The target is a DinB family protein from Hymenobacter, with this sequence: MNHRLHLKFEQLERATERLLASAEALGADKTKAPAAGQWSAVQVVHHLLFIEGNIVQYVQKKMQSEELLPKISLFTRLRVQFVRLLLRLPGLKFKAPRGVATLTDTGEVPTLPEMRKTWEASRRQLERLLNEFPSRQLNRAVFPHPRSGRITIYQVMEHLVDHLLHHQQQMSRITKALRPAGAVRTADAQA

The starting minibinder has this sequence: SSGYTHAEVVEYFRRVMREGSEEGIRELRAFLERYYEEARRRGDKASQLLALALHLGLSLSQAEDEEDIKMMKKMRKQEVAEVLGDNGQ

This is the structural model for those sequences.
């Protein structure tokens, strides 16, 4: 495995275990949302597993194909003009996708033991992918991230780690919000 | 910074996309990321969602592959769910 990828993979493994341990420590509270419309701990875990699984599957498919070198095309130019046209429309407002947070309610999320097992299998797939990753592809775009654009395998690994660390902070907030009533919790609710 | 109105952010986006320079697009992407992160820190969900919409528009403008487009939209849908599902405080 490339040394830089190896360091990020180990960091990802530590961050994943920390997150899972935090969710498990909630016991029965792991399925409780701290407020209506907010995610429970198991929903956070499911989201992370879903995102990583889709990224790994996509990159594996791209590594089996030699279609990593897209040229600037007429379709790209037309798409740019279409986006520019949409942004000229008066009163354009962003609307949140309906029901996305509701569809991820605890009633349809796998158990933590099931998700831990699934994540272990996905992580072995990622490890194999990184071990077999061609050196000539290390600096090529392998994943189309909606915020970062087309990113390399290095940037994929950095994103996976950062995403875990971001949600570890959310997990801490969930834990605080679900504590029995106290001065800290009351102050947070008034802030 | 958090001092920009939504209209100002959209106008900056439109100007950069109209000009289409690689340097301008790179600067816009960095600005949208800072704008998103500042909005997230202050719990401003409306600004977060605007930043995500503009980020997607920028990334789709550079996409050439239908499979890439589907993946970007799938990931964006999860980013929106994340913003709506986070207690953000």
């Amino acid at each position: 495995m490339n040394h830089r990828l190896h360091l990020k993979f180990e960091q990802l493994e530590r961050a994943t275990e920390r997150l899972l341990a935090s969710a498990e420590a909630l016991g029965a509270d792991k399925t409780k949302a701290p407020a209506a419309g907010q995610w429970s701990a198991v929903q956070v875990v499911h989201h992370l597993l879903f995102i990583e699984g889709n990224i790994v599957q996509y990159v594996q498919k791209k590594m089996q194909s030699e279609e990593l070198l897209p040229k600037i095309s007429l379709f790209t130019r037309l798409r740019v003009q279409f986006v520019r046209l949409l942004l000229r429309l008066p009163g354009l407002k962003f609307k949140a996708p309906r029901g996305v947070a509701t569809l991820t309610d605890t009633g349809e999320v796998p158990t933590l033991p099931e998700m831990r097992k699934t994540w272990e299998a996905s992580r072995r797939q990622l490890e194999r992918l990184l071990n077999e990753f061609p050196s000539r592809q290390l600096n090529r775009a392998v994943f189309p991230h909606p915020r970062s654009g087309r990113i390399t395998i290095y940037q994929v690994m950095e994103h996976l780690v950062d995403h875990l660390l971001h949600h570890q902070q959310q997990m801490s907030r969930i834990t605080k919000a679900l504590r029995p009533a106290g001065a800290v919790r009351t102050a947070d609710a008034q802030a | 910074s958090s001092g920009y109105t939504h209209a100002e952010v959209v106008e900056y986006f439109r100007r950069v996309m109209r000009e289409g320079s690689e340097e301008g697009i790179r600067e816009l992407r960095a600005f949208l990321e800072r704008y998103y992160e500042e909005a997230r820190r202050r719990g401003d969900k409306a600004s977060q969602l605007l930043a995500l919409a503009l980020h997607l528009g920028l990334s789709l403008s550079q996409a050439e592959d239908e499979e890439d487009i589907k993946m970007m939209k799938k990931m964006r849908k999860q980013e929106v769910a994340e913003v709506l599902g986070d207690n953000g405080q």

Every structure and binding outcome described here comes from prediction, and nothing has been measured in an experiment.

What does p.Gly85Ala, at the end of the binder's fourth helix, do to the starting design?

Computed binding goes up. Gly85 makes a backbone-to-backbone hydrogen bond with target Trp39, whereas alanine rests against that residue, and its methyl group plausibly suits the large nonpolar ring. Elsewhere, binder Gln78 gains a hydrogen bond to target His47, and binder Glu64 replaces Asp68 as the salt-bridge partner of target Arg150. This variant becomes the working design.

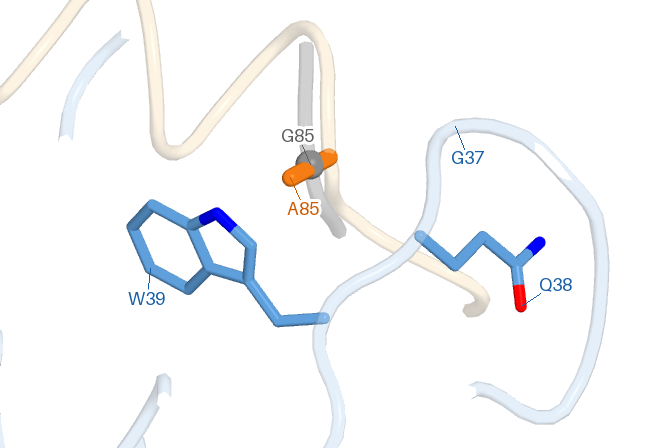
The site of p.Gly85Ala, with the old residue gray, the new side chain orange, and target Gly37, Gln38 and Trp39 blue. These views use one predicted model apiece and draw its polar contacts as dashes; some don't hold up in repeat predictions, and the text doesn't count them.

How does the working design respond to p.Glu33Leu in helix 2 together with p.Ala53Tyr in helix 3?

The pair makes a poorer predicted binder and is dropped. Leu33 still touches target Arg147 but cannot form the salt bridge that glutamate makes. Position 53 trades contact with target Phe94 for contact with Pro97. The missing charge pair is a likely cost, although this round cannot separate the two mutations.

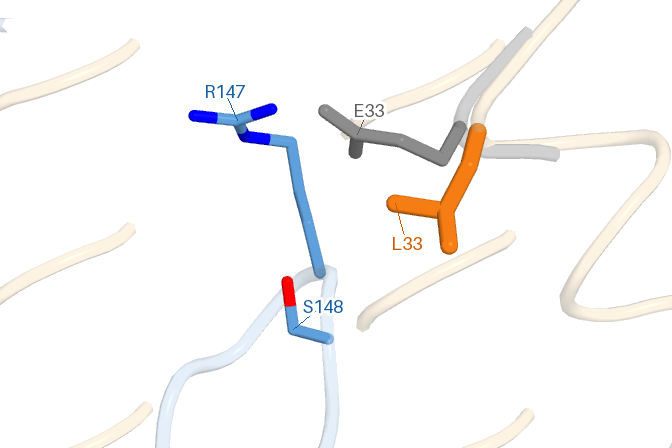
The mutation p.Glu33Leu beside target Arg147 and Ser148.

What happens when helix 4 takes both p.Met72Phe and p.Glu79Gln?

The variant scores far below the working design, so neither stays. Phe72 meets the same target prolines as methionine, Pro144 and Pro146. Neutral Gln79 gives up glutamate's salt bridge with target Arg147 and lies against Pro146, while binder Glu37 picks up a bridge to the arginine. The bulk of the ring, the lost charge or both could be responsible.

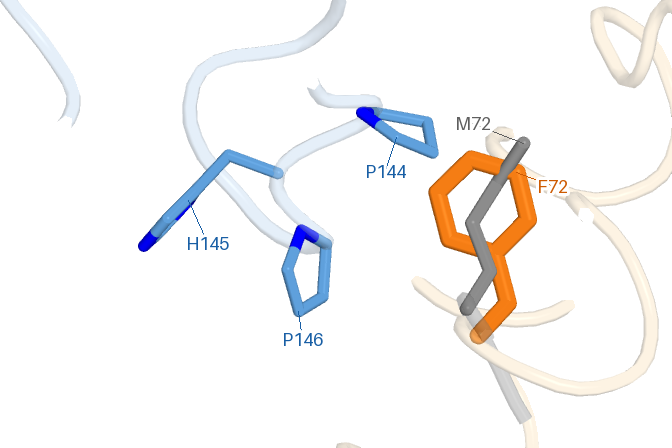
A view of p.Met72Phe with target Pro144, His145 and Pro146.

Where does combining p.Leu49Met in helix 3 with p.Asp86Tyr in the binder's tail lead?

Computed binding goes down, and the working design stands. Met49 keeps leucine's contact with target Ala96 and adds Pro97. Tyr86, however, finds no lasting partner, where aspartate forms a salt bridge with target Arg173. Binder Asn87 also loses its hydrogen bond to that arginine. The tail may be less well anchored, though neither mutation is tested alone.

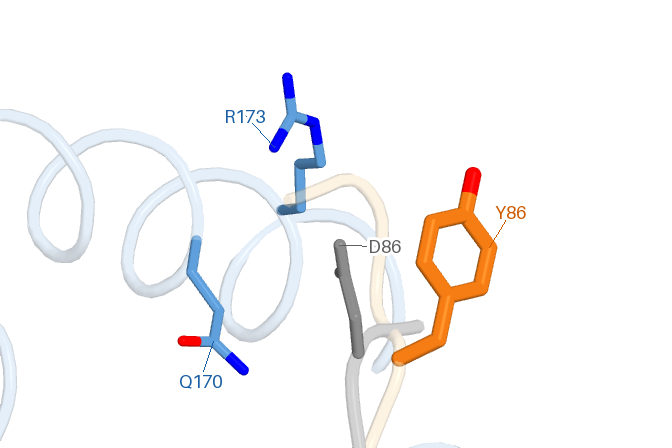
The mutation p.Asp86Tyr shown with target Gln170 and Arg173.

How do p.Met75Arg and p.Glu82Asp, both in helix 4, fare together?

They give a far poorer predicted binder and are discarded. In the working design, Met75 sits among target Ile51, Phe143 and Pro146, while Glu82 touches target Trp39 and hydrogen-bonds to His47, His163 and His167. The variant cannot be placed reliably on the target, so its contacts are unknown. Arginine would bring a charge into a greasy patch, and aspartate may be too short for the histidines; either could explain the result.

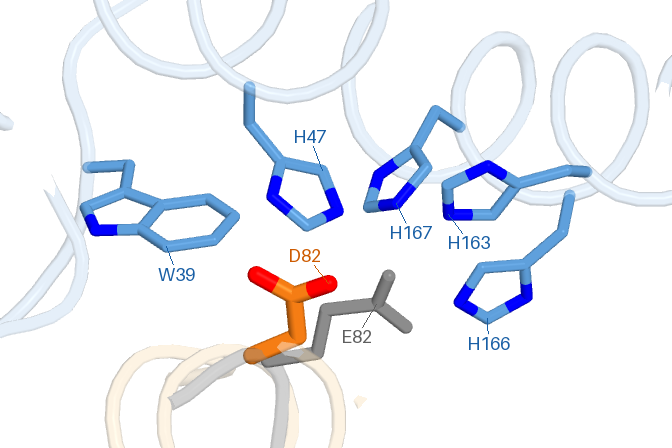
The mutation p.Glu82Asp, laid onto the earlier design's pose, with target Trp39, His47, His163, His166 and His167.

What is the effect of p.Arg14Met in helix 1?

It scores below the working design, which keeps its arginine. Arg14 lies along target Leu87, Arg88 and Leu89 and hydrogen-bonds to their backbone. Methionine makes no consistent contact, and the binder shifts on the target. This stretch of backbone appears to favor a hydrogen-bond donor, which the methionine side chain lacks.

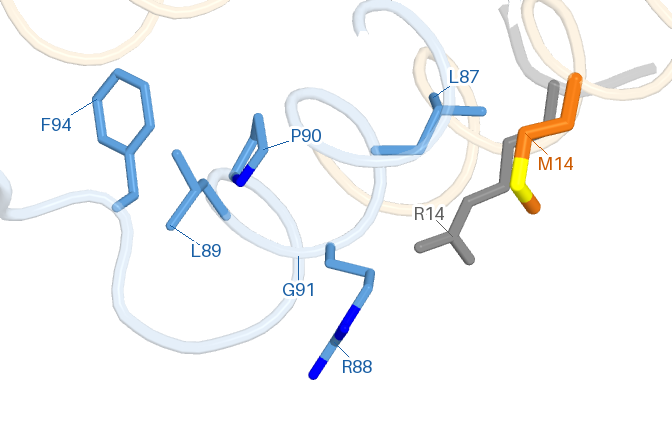
A view of p.Arg14Met with target Leu87 through Gly91 and Phe94.

What follows from p.Ala63Gln, in the loop between the binder's third and fourth helices?

Computed binding goes down sharply, and the mutation is set aside. Ala63 only grazes target Thr76, yet with glutamine the prediction settles on no dependable arrangement of the complex. The contacts do not explain so large a loss.

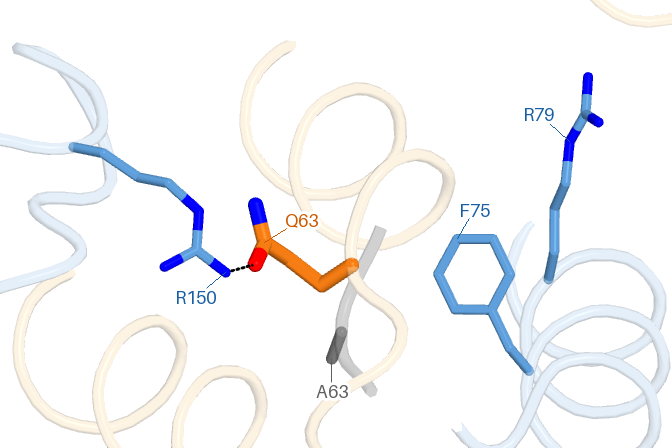
The mutation p.Ala63Gln with target Phe75, Arg79 and Arg150.

And how does a nonpolar residue at that position, p.Ala63Leu, compare?

It scores far below the working design, so alanine remains. Leucine just brushes target Arg150, but the binder moves: its Phe13 leaves target Leu87, its Arg29 loses a hydrogen bond to the backbone of target Arg147, and its Arg40 no longer leans on target His166. Since polar and nonpolar replacements both do badly, the loop may need a small residue here.

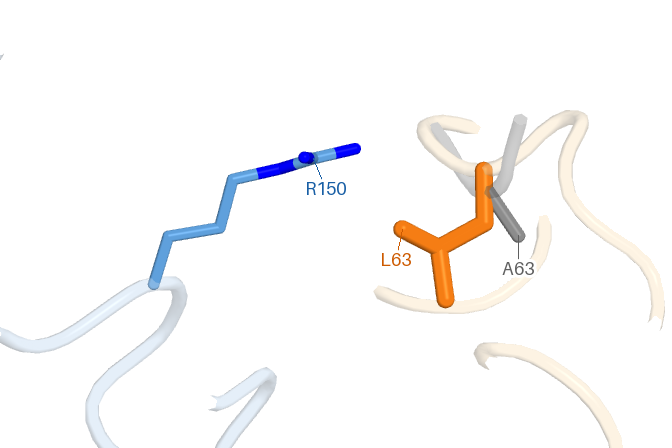
The mutation p.Ala63Leu near target Arg150, with the old binder laid onto the new pose.

What does p.Asp65Trp do in the same loop?

The result is a much poorer predicted binder, which is not kept. Asp65 has only glancing contact with target Lys62 and Pro70 in the working design, and the tryptophan variant has no trustworthy placement. A small acid may suit the nearby lysine or the loop's shape better than a large ring, but such light contacts leave the cause uncertain.

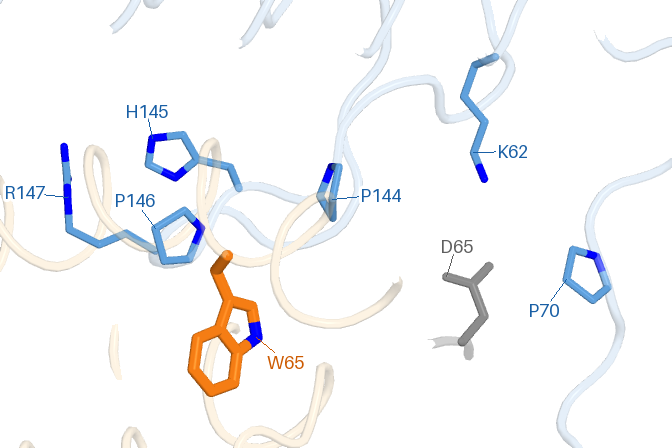
The mutation p.Asp65Trp, laid onto the earlier design's pose, with target Lys62, Pro70 and Pro144 through Arg147.

Back in helix 1, what comes of p.Arg18Phe?

Computed binding is about unchanged, and the working design retains Arg18. That arginine has no regular partner on the target, while phenylalanine lies against target Arg88. An aromatic ring can stack on an arginine, but an added contact need not improve the prediction.

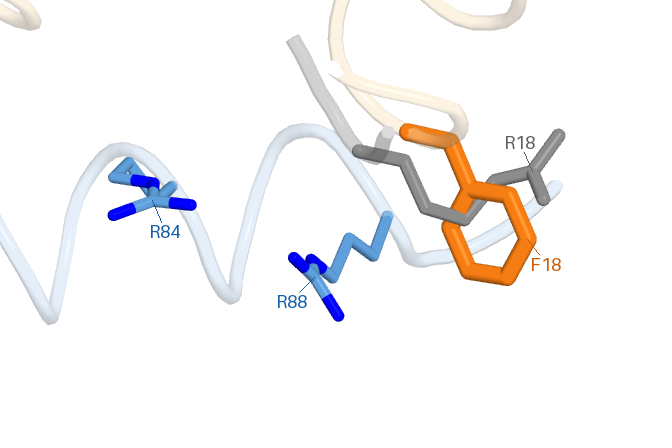
A view of p.Arg18Phe with target Arg84 and Arg88.

How does the design fare with p.Lys74Phe in helix 4?

It is a better predicted binder. Lys74 hydrogen-bonds to target Asn54, whereas phenylalanine presses against both Asn54 and Phe50, and neighboring binder Met75 now reaches target Ile55. The wider nonpolar contact seems to outweigh the loss of two polar links, from binder Glu64 to target Arg150 and from binder Gln78 to target His47. Phe74 joins Ala85 in the working design.

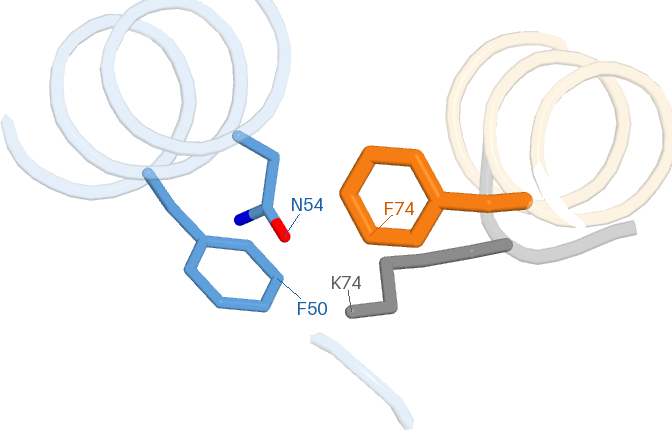
The mutation p.Lys74Phe beside target Phe50 and Asn54.

What happens with p.His55Ser in helix 3 and p.Met72Leu in helix 4?

The pair scores above the working design, and both are carried forward. Ser55 stays against target Arg147 but lacks histidine's hydrogen bond to its backbone. Leu72 keeps methionine's contacts with target Pro144 and Pro146 and adds His145. Binder Ser59 gains a hydrogen bond to the backbone of that histidine, and binder Glu64 regains its salt bridge with target Arg150. The target loop may fit more snugly, but neither mutation can take the credit alone.

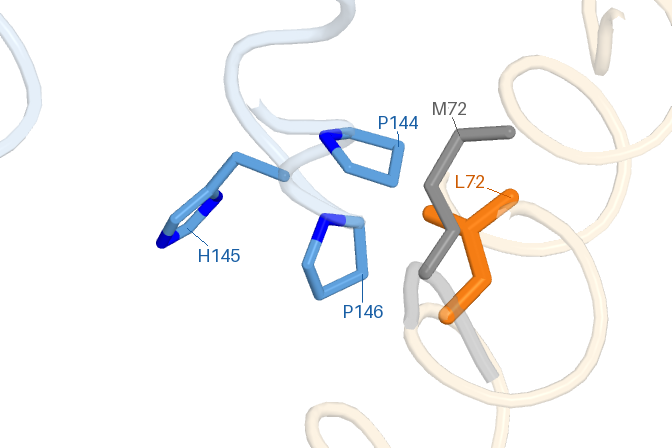
A view of p.Met72Leu with target Pro144, His145 and Pro146.

What does a round pairing p.Ala46Glu in helix 3 with p.Met75Tyr in helix 4 show?

The variant scores about level with the working design and is not adopted. Position 46 has no persistent target contact with either residue. Tyr75 preserves methionine's contacts with target Ile51, Ile55, Phe143 and Pro146, and also touches and hydrogen-bonds to His145, while binder Glu82 loses its bond to target His47. The patch apparently has room for an aromatic ring, with no net benefit in this pairing.

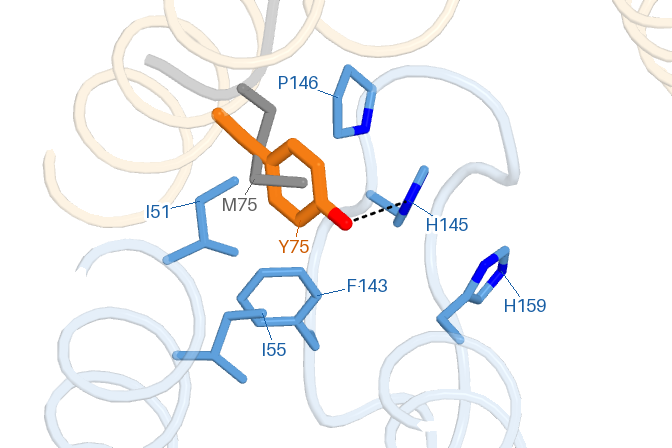
The mutation p.Met75Tyr among target Ile51, Ile55, Phe143, His145, Pro146 and His159.

How do p.Glu67Met and p.Leu72Ile in helix 4 affect the prediction?

Computed binding holds roughly steady, and the working design stays as it is. Met67 exchanges a salt bridge with target Lys61 for packing against Tyr58, Lys61 and Lys62. Ile72 keeps target Pro144 and Pro146 but lets go of His145. Both mutations look tolerable, although opposing effects could be canceling out.

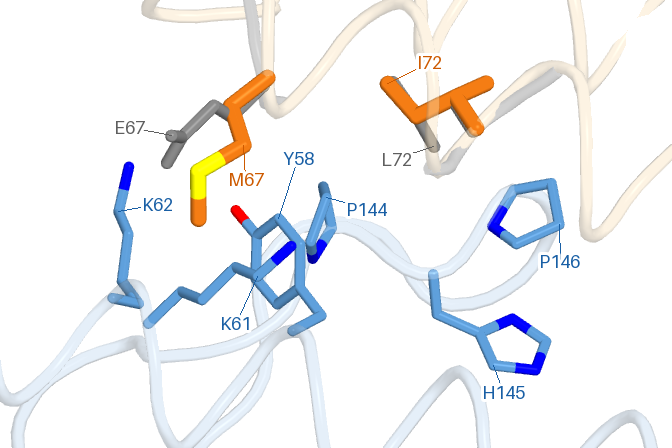
The mutations p.Glu67Met and p.Leu72Ile with target Tyr58, Lys61, Lys62 and Pro144 through Pro146.

What does p.Leu72His do on its own?

Computed binding goes down steeply, so leucine stays. Where Leu72 spans target Pro144, His145 and Pro146, histidine touches only Pro144. Binder Ser59 loses its hydrogen bond to the backbone of target His145, and binder Ser55 and Arg40 stop packing against target Arg147 and His166, respectively. A flat, polar ring probably fits this proline-lined surface less well than an aliphatic side chain.

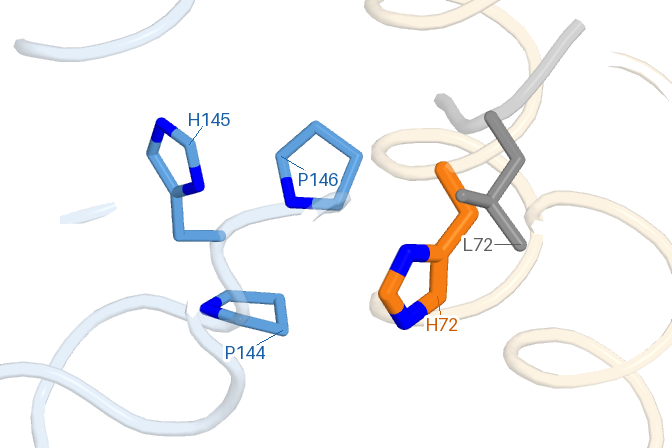
A view of p.Leu72His with target Pro144, His145 and Pro146.

The best design overall carries p.His55Ser, p.Met72Leu, p.Lys74Phe and p.Gly85Ala. It scores far above the starting design, and its interface is predicted with confidence. Its sequence is: SSGYTHAEVVEYFRRVMREGSEEGIRELRAFLERYYEEARRRGDKASQLLALALSLGLSLSQAEDEEDIKMLKFMRKQEVAEVLADNGQ

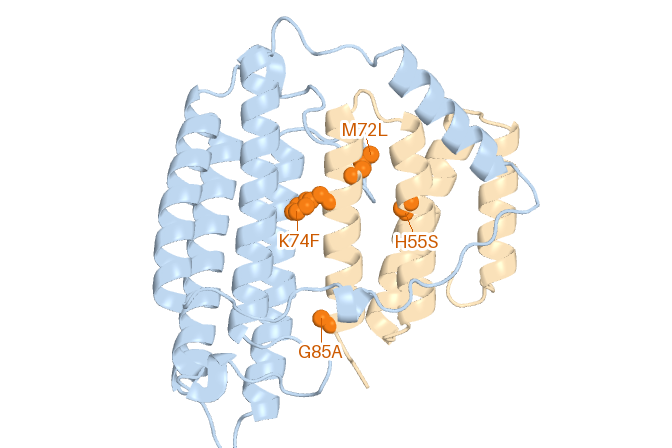
The whole final complex, with the target pale blue, the binder pale orange, and the side chains that differ from the start as orange spheres.

The predictions favor a binder whose fourth helix lays nonpolar side chains across two target surfaces, the helix bearing Phe50, Ile51 and Ile55 and the loop from Phe143 to Pro146. On the binder, that means phenylalanine at 74, methionine or perhaps tyrosine at 75, and an aliphatic residue at 72, with leucine doing well alongside Ser55. Alanine is preferred to glycine at 85, against target Trp39.

Around this core, the favored designs keep their polar partners. Binder Glu33 and Glu79 pair with target Arg147, binder Asp86 with target Arg173, and binder Glu82 with target His47, His163 and His167, though each of these acids is tested only in a double mutation. The case for binder Arg14, which donates hydrogen bonds to the target backbone, is more direct. The predictions disfavor enlarging binder Ala63, tryptophan at 65 and histidine at 72. With less certainty, because other mutations accompany them, they also argue against phenylalanine at 72, arginine at 75, and removing or shortening those acids.